Engineer: A glutamate stands out among the mostly hydrophobic helix residues at this site on molybdopterin-guanine dinucleotide biosynthesis adapter protein, our target.

The target sequence is: MVKVLQVVGYKKSGKTTTMNQIIKQLKSLNYHVAVVKHHGEIGGQEIDIPQSRDHITYIESGADESIVQGYQYIHKLRRNAALELEMIINEEVTCKDIVLVEGYKAARYDKIVLYNNEEDKQTLSQLSNIVLMVDTSVDSEAVIYEFIQSWVGDTRETF

The starting binder is a nanobody: EVQLVESGGGVVQPGGSLRLSCAASGFTISRYDMYWYRQAAGIERELIAAIFIRGNPKYVDSVKGRFTISRDNSENTMYLQMNSLRAEDTGLYYCATLYLNSNGIYQLYWGQGTLVTVSS

Structure prediction before any mutation:
Amino acid sequence: MVKVLQVVGYKKSGKTTTMNQIIKQLKSLNYHVAVVKHHGEIGGQEIDIPQSRDHITYIESGADESIVQGYQYIHKLRRNAALELEMIINEEVTCKDIVLVEGYKAARYDKIVLYNNEEDKQTLSQLSNIVLMVDTSVDSEAVIYEFIQSWVGDTRETF
Amino acid sequence: EVQLVESGGGVVQPGGSLRLSCAASGFTISRYDMYWYRQAAGIERELIAAIFIRGNPKYVDSVKGRFTISRDNSENTMYLQMNSLRAEDTGLYYCATLYLNSNGIYQLYWGQGTLVTVSS
């Protein structure tokens, strides 16, 4: 039903660049794409919420959910219930085609692993369900592009 | 065992031509996307050409019209025809394939490289 793909790697491995490339590619193929990101890989501070303090104060006053309609975006806040990734995908994601996940190394969905040195490659190669290992110290854009074309099933009609 | 062996490098004058070969063993090249990368001294490897299972080959702008990637499936060999060579084409040329290993993981596999020197 929904397809899930993780992009994992250590800090400065090119995760954000790779995520944005894949999003653009999938949108060009007319998929609806949701993104889930794990925050707090380093440190323990809450994410920045740059919009109105009213949004935050409603939640802190006890609201379960706060929705603010901005010019270009709708912002939704909920208090973190310590949900597992599977529950976030099932209950919070409304997009039905593809979910791209940045991080969550312990989760067991298909993973693209990014590395730029041999030590990280060796450590990350032990993760479950790896479908692509990418050395981001070399030009990897074309490799990722062609892999995604295959992974979404667009090559199923080739004989 | 997947192996890629490049050959055909050498010293050539500006404006000259070379043909590089990439002999593959341990897999059938017609079932995989194949790539040429180039590495000049002190620079990261750069993709210069790709040939796909389907569709037209792709080239970076700096080599379009001068380089042609091709393959001979009967010889299990990929080629790079390089014409109108320039000094900036000097470097170590690698072939690569995005190969599905026995663990079900795709990654690039590389040859050892062949040196091209363009000098007067």
């Amino acid at each position: 039903m929904v397809k899930v793909l993780q992009v994992v790697g250590y800090k400065k491995s090119g995760k954000t660049t790779t995520m944005n490339q894949i999003i653009k590619q999938l949108k060009s193929l007319n998929y609806h794409v949701a993104v889930v990101k794990h925050h707090g890989e380093i440190g323990g501070q809450e994410i920045d919420i740059p919009q109105s303090r009213d949004h935050i104060t409603y939640i802190e006053s006890g609201a379960d959910e706060s929705i603010v309609q901005g010019y270009q975006y709708i912002h939704k806040l909920r208090r973190n219930a310590a949900l597992e990734l599977e529950m976030i995908i099932n209950e919070e994601v409304t997009c039905k085609d593809i979910v791209l996940v940045e991080g969550y190394k312990a989760a067991r969905y298909d993973k693209i692993v990014l590395y730029n040195n041999e030590e990280d490659k060796q450590t990350l190669s032990q993760l479950s369900n790896i479908v692509l290992m990418v050395d981001t110290s070399v030009d990897s854009e074309a490799v990722i592009y062609e892999f995604i074309q295959s992974w979404v099933g667009d090559t199923r009609e080739t004989f | 065992e997947v192996q890629l062996v490049e050959s055909g490098g050498g010293v050539v004058q500006p404006g000259g031509s070379l043909r590089l070969s990439c002999a593959a063993s341990g897999f059938t090249i017609s079932r995989y996307d194949m790539y040429w990368y180039r590495q000049a001294a002190g620079i990261e490897r750069e993709l210069i050409a790709a040939i796909f299972i389907r569709g037209n080959p792709k080239y970076v702008d700096s080599v379009k019209g001068r380089f042609t990637i091709s393959r001979d499936n009967s010889e299990n060999t990929m080629y790079l025809q390089m014409n109108s060579l320039r000094a900036e084409d000097t470097g170590l040329y690698y072939c690569a394939t995005l190969y599905l290993n026995s663990n079900g993981i795709y990654q690039l596999y590389w040859g050892q490289g062949t040196l091209v020197t363009v000098s007067s």

Analyst: Every structure and binding outcome here is computed rather than measured. In the starting model, the binder's CDR3 loop runs along the target strand around L132 and M133, while its framework residues Y37, R45 and W110 meet the target loop at V138 and D139.

Engineer: Is the binder's Y35V candidate expected to keep, gain or lose binding?

Analyst: It is likely to lose binding. Y35, in CDR1, only grazes target A142, V143 and E146, yet with valine no reliable pose emerges. The ring may cover this helix in a way a short side chain cannot.

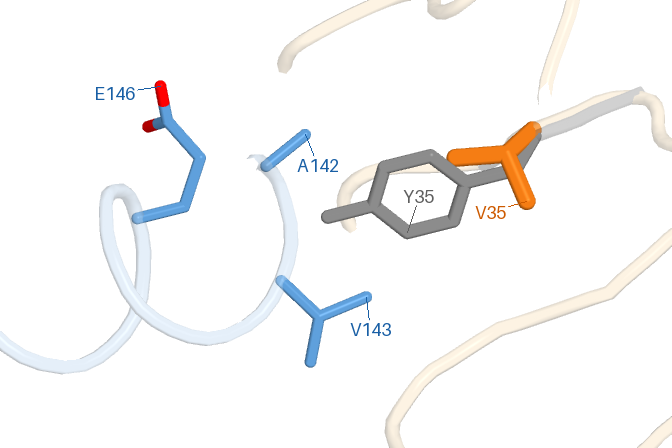
Y35V is overlaid on the earlier pose near target A142, V143 and E146, with the old side chain gray, the new one orange and target residues blue. Throughout, dashed lines are the polar contacts of just the one model drawn; the text goes by what most predictions agree on, which may be fewer bonds.

Engineer: Does L108Y hold onto the target as well as the starting design?

Analyst: No, it is predicted to hold less well. L108 in CDR3 rests against target V143, and the tyrosine version cannot be placed with confidence. A larger ring with a polar tip may fit that hydrophobic spot poorly.

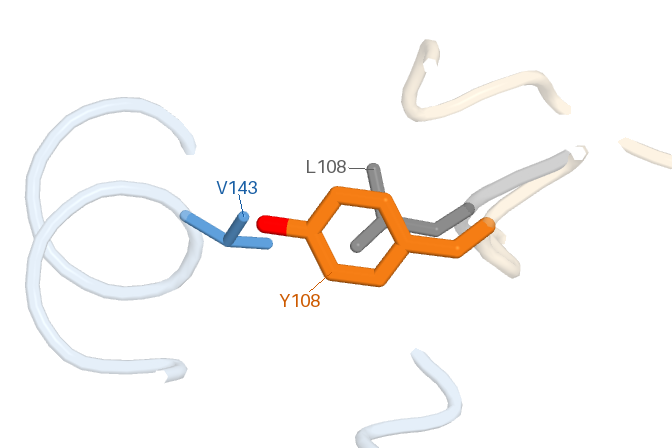
L108Y is overlaid on the earlier pose beside target V143.

Engineer: Is Y35N+R54K+Y106W enhancing, neutral or detrimental for affinity?

Analyst: Detrimental, by prediction. Binder Y106 makes backbone hydrogen bonds with target V131 and M133 and packs against L132 and F147. Binder Y35 brushes the helix, and R54 brushes target T158. The candidate's pose is uncertain, and no single mutation can take the blame.

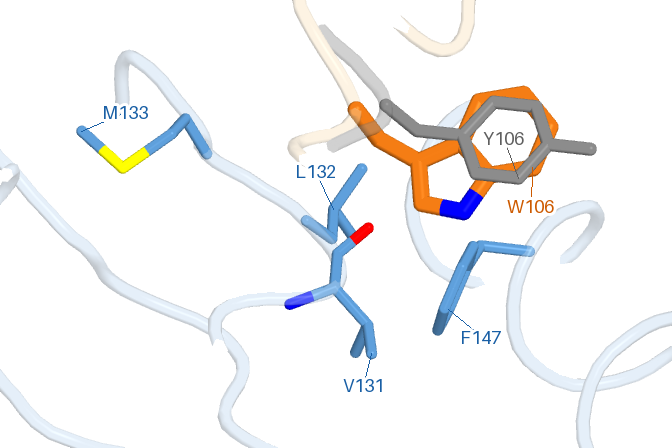
Y106W is overlaid on the earlier pose among target V131, L132, M133 and F147.

Engineer: Should Q107V keep, gain or lose binding?

Analyst: It is expected to lose binding. Q107 in CDR3 lies against target M133, while valine leaves the complex unresolved. Its short, branched side chain may lack the necessary reach.

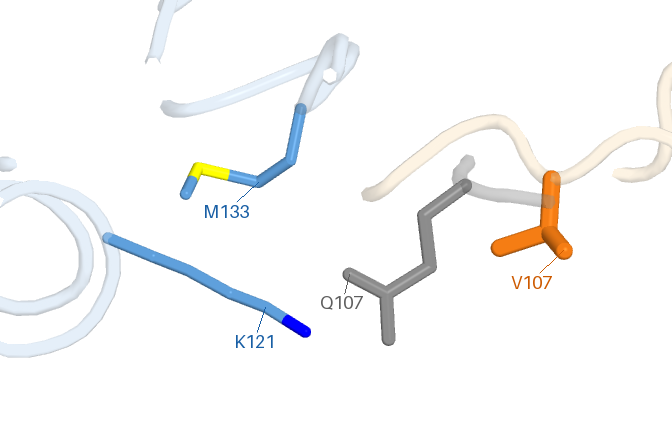
Q107V is shown with target K121 and M133.

Engineer: Does Y106T still hold on as well?

Analyst: No, its modelled hold is weaker, and the starting design remains the current lead. No dependable pose appears. Threonine could in principle keep the backbone bonds to target V131 and M133, so the likelier loss is the ring's packing against L132 and F147.

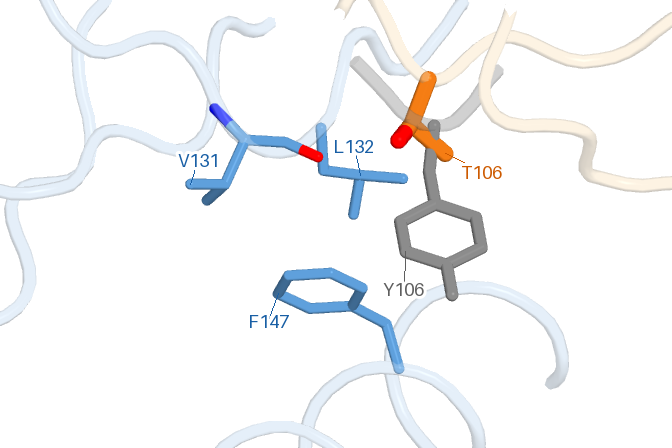
Y106T is overlaid on the earlier pose near target V131, L132 and F147.

Engineer: How would you classify the effect of Q107E on affinity?

Analyst: It is predicted to be enhancing, and this candidate becomes the current lead. Glutamate keeps glutamine's contact with target M133 and adds a salt bridge to target K121. The two side chains are similar in shape, so the negative charge probably explains the gain.

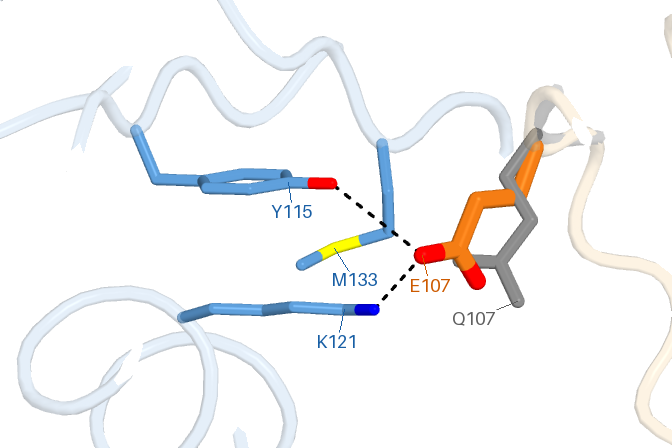
Q107E is shown with target Y115, K121 and M133.

Engineer: From that lead, is E107R likely to keep, gain or lose binding?

Analyst: It is likely to lose a great deal. The glutamate that pairs with target K121 and rests on M133 is gone, and the binder finds no convincing placement. Arginine would plausibly repel that lysine.

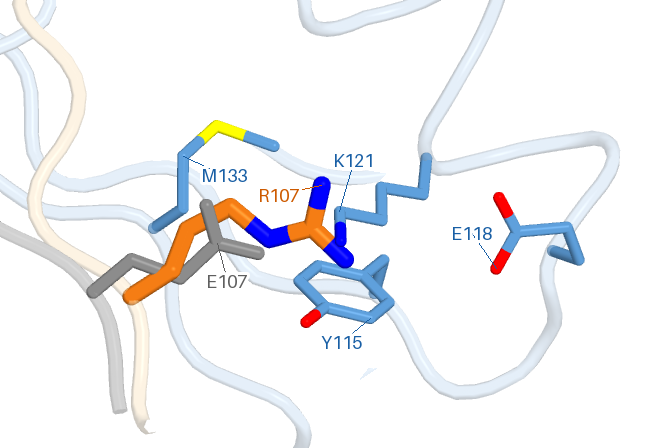
E107R is overlaid on the earlier pose near target Y115, E118, K121 and M133.

Engineer: Does F52P hold the target as well as the current lead does?

Analyst: Yes, about as well in the prediction, so the lead keeps F52. That CDR2 ring packs against target E146. Proline hardly reaches the glutamate, but binder D33 now lies against it, perhaps offsetting the lost contact.

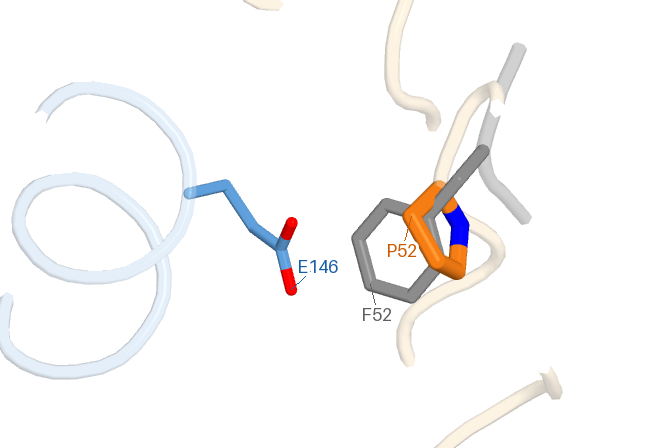
F52P is shown beside target E146.

Engineer: Is D33A+I53S+N56S enhancing, neutral or detrimental?

Analyst: The computed effect is enhancing, and all three mutations join E107 in the current lead. D33 in CDR1 puts a negative charge near target E146, whereas alanine is neutral and touches it lightly. Binder positions 53 and 56 make no steady target contact before or after. Relief of repulsion is a reasonable inference, though this candidate does not isolate it.

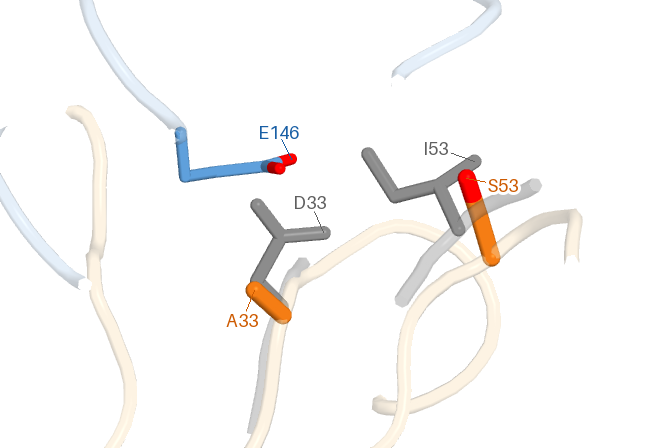
D33A and I53S are shown with target E146.

Engineer: What is expected of Y106N: binding kept, gained or lost?

Analyst: A large loss is expected. Tyrosine pairs with the target strand and packs against L132 and F147, while asparagine yields no trustworthy pose. As with threonine, a small polar side chain probably leaves that hydrophobic surface uncovered.

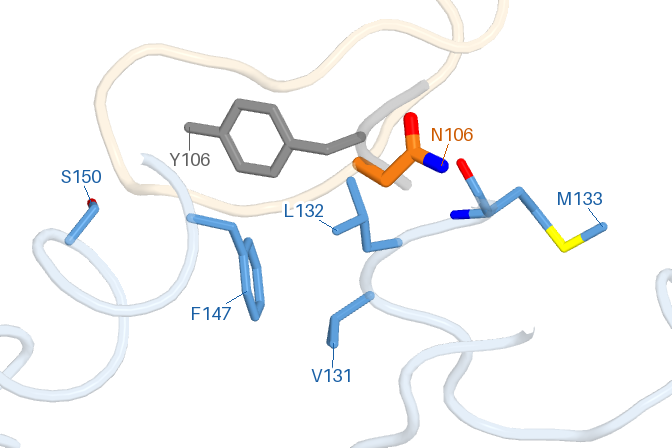
Y106N is shown with target V131, L132, M133, F147 and S150.

Engineer: Does the I105L candidate hold on as well as before?

Analyst: No, its predicted hold is far weaker. I105 in CDR3 nestles against target I130, L132 and M133, and with leucine the placement becomes uncertain. The two residues match in size and are both hydrophobic, so branching may matter, but the contacts do not explain so large a drop.

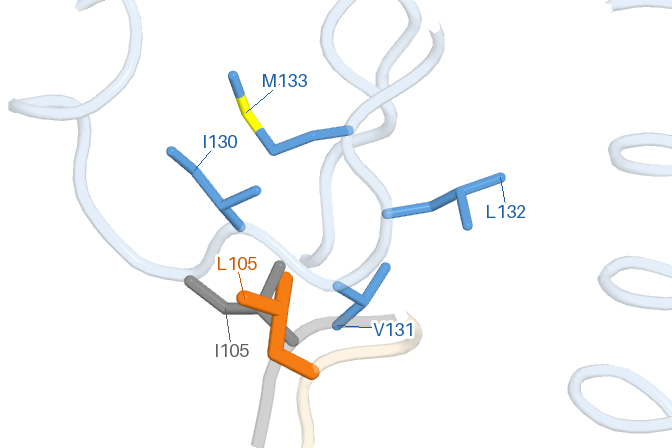
I105L is shown with target I130, V131, L132 and M133.

Engineer: Which class does I105K fall into: enhancing, neutral or detrimental?

Analyst: Strongly detrimental, as modelled. Lysine brings a flexible, charged side chain to where isoleucine meets target I130, L132 and M133, and no clear binding arrangement results. It probably matches neither the shape nor the chemistry of that patch.

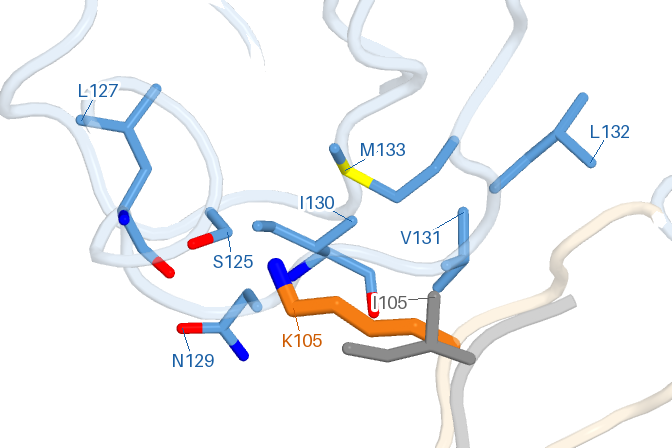
I105K is overlaid on the earlier pose near target residues including I130, L132 and M133.

Engineer: Would E107K keep, gain or lose binding?

Analyst: It is predicted to lose binding heavily. The candidate gives up the glutamate that contacts target K121 and M133, and its pose is unsettled. Together with the arginine result, this suggests that positive charge is unwelcome opposite K121.

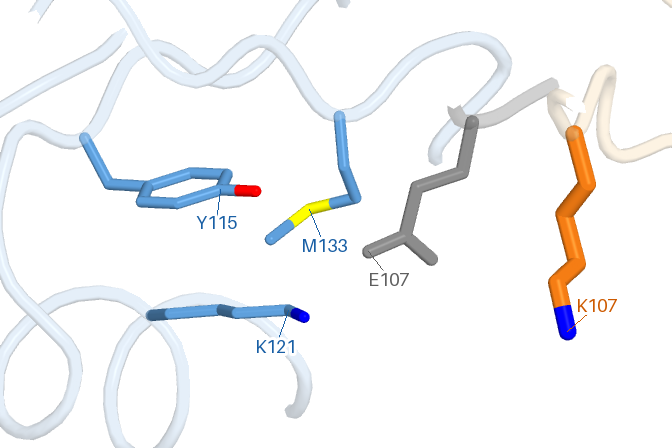
E107K is shown with target Y115, K121 and M133.

Engineer: Does R54K+L98F+E107F hold the target as well as the current lead?

Analyst: No, it is expected to hold far less well. In the lead, R54 has no steady target contact, L98 rests on target V143, and E107 bridges to target K121. The candidate cannot be reliably positioned. Losing the salt bridge and crowding the helix could both contribute, but the effects cannot be separated.

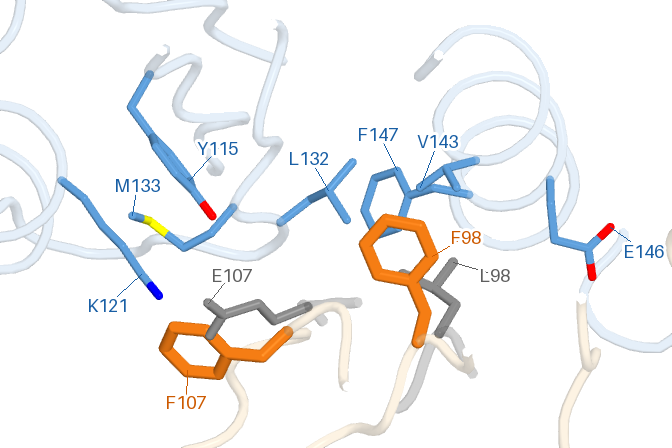
L98F and E107F are overlaid on the earlier pose near target residues including K121, M133, V143 and E146.

Engineer: On the current lead, is F52P enhancing, neutral or detrimental?

Analyst: Here it is predicted to be enhancing, and it is carried forward. Proline again trades the ring's packing on target E146 for a light touch. Now, however, binder S53 hydrogen-bonds to E146 through both backbone and side chain, and binder Y35 settles against target A142. The earlier, neutral F52P candidate has D33, I53 and N56, so the benefit appears to depend on the surrounding residues. Proline may help bring the serine within reach.

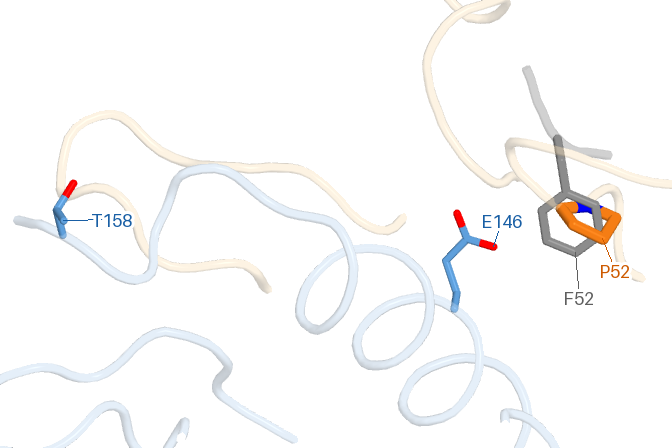
F52P is shown with target E146 and T158.

Engineer: Which design comes out best overall?

Analyst: The one carrying D33A+F52P+I53S+N56S+Q107E. It is predicted to bind far better than the start, with a confidently modelled interface.

Its sequence is: EVQLVESGGGVVQPGGSLRLSCAASGFTISRYAMYWYRQAAGIERELIAAIPSRGSPKYVDSVKGRFTISRDNSENTMYLQMNSLRAEDTGLYYCATLYLNSNGIYELYWGQGTLVTVSS

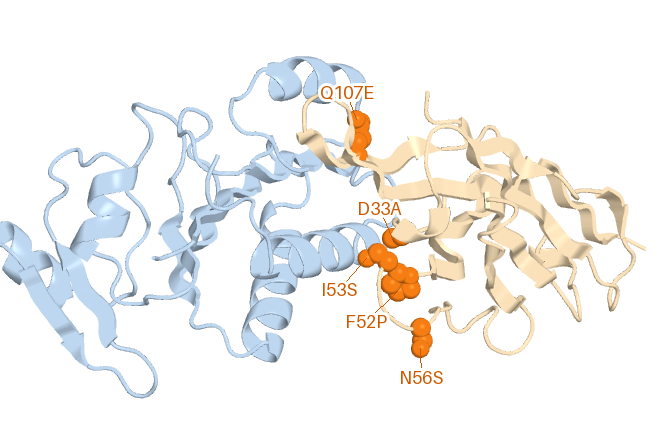
The whole final complex is shown with the target pale blue, the binder pale orange and side chains that differ from the start as orange spheres.

Engineer: What does this target want from a binder?

Analyst: The predictions favor a CDR3 that pairs with the target strand and fits its hydrophobic surface closely. That means isoleucine at 105 against target I130, L132 and M133, tyrosine at 106 against L132 and F147, and glutamate at 107 opposite K121.

Along the target helix, they favor binder L98 and L108 on V143, and binder Y35 over A142 and V143. Around target E146, the preferred binder combination is a neutral A33, P52 and a hydrogen-bonding S53. Framework Y37, L47 and W110 cover target V138 and D139, though no candidate varies them.

The predictions argue against positive charge or valine at binder position 107, small polar residues at 106, valine at 35, tyrosine at 108, and probably an acid at 33. At 105, they disfavor lysine and even the closely related leucine.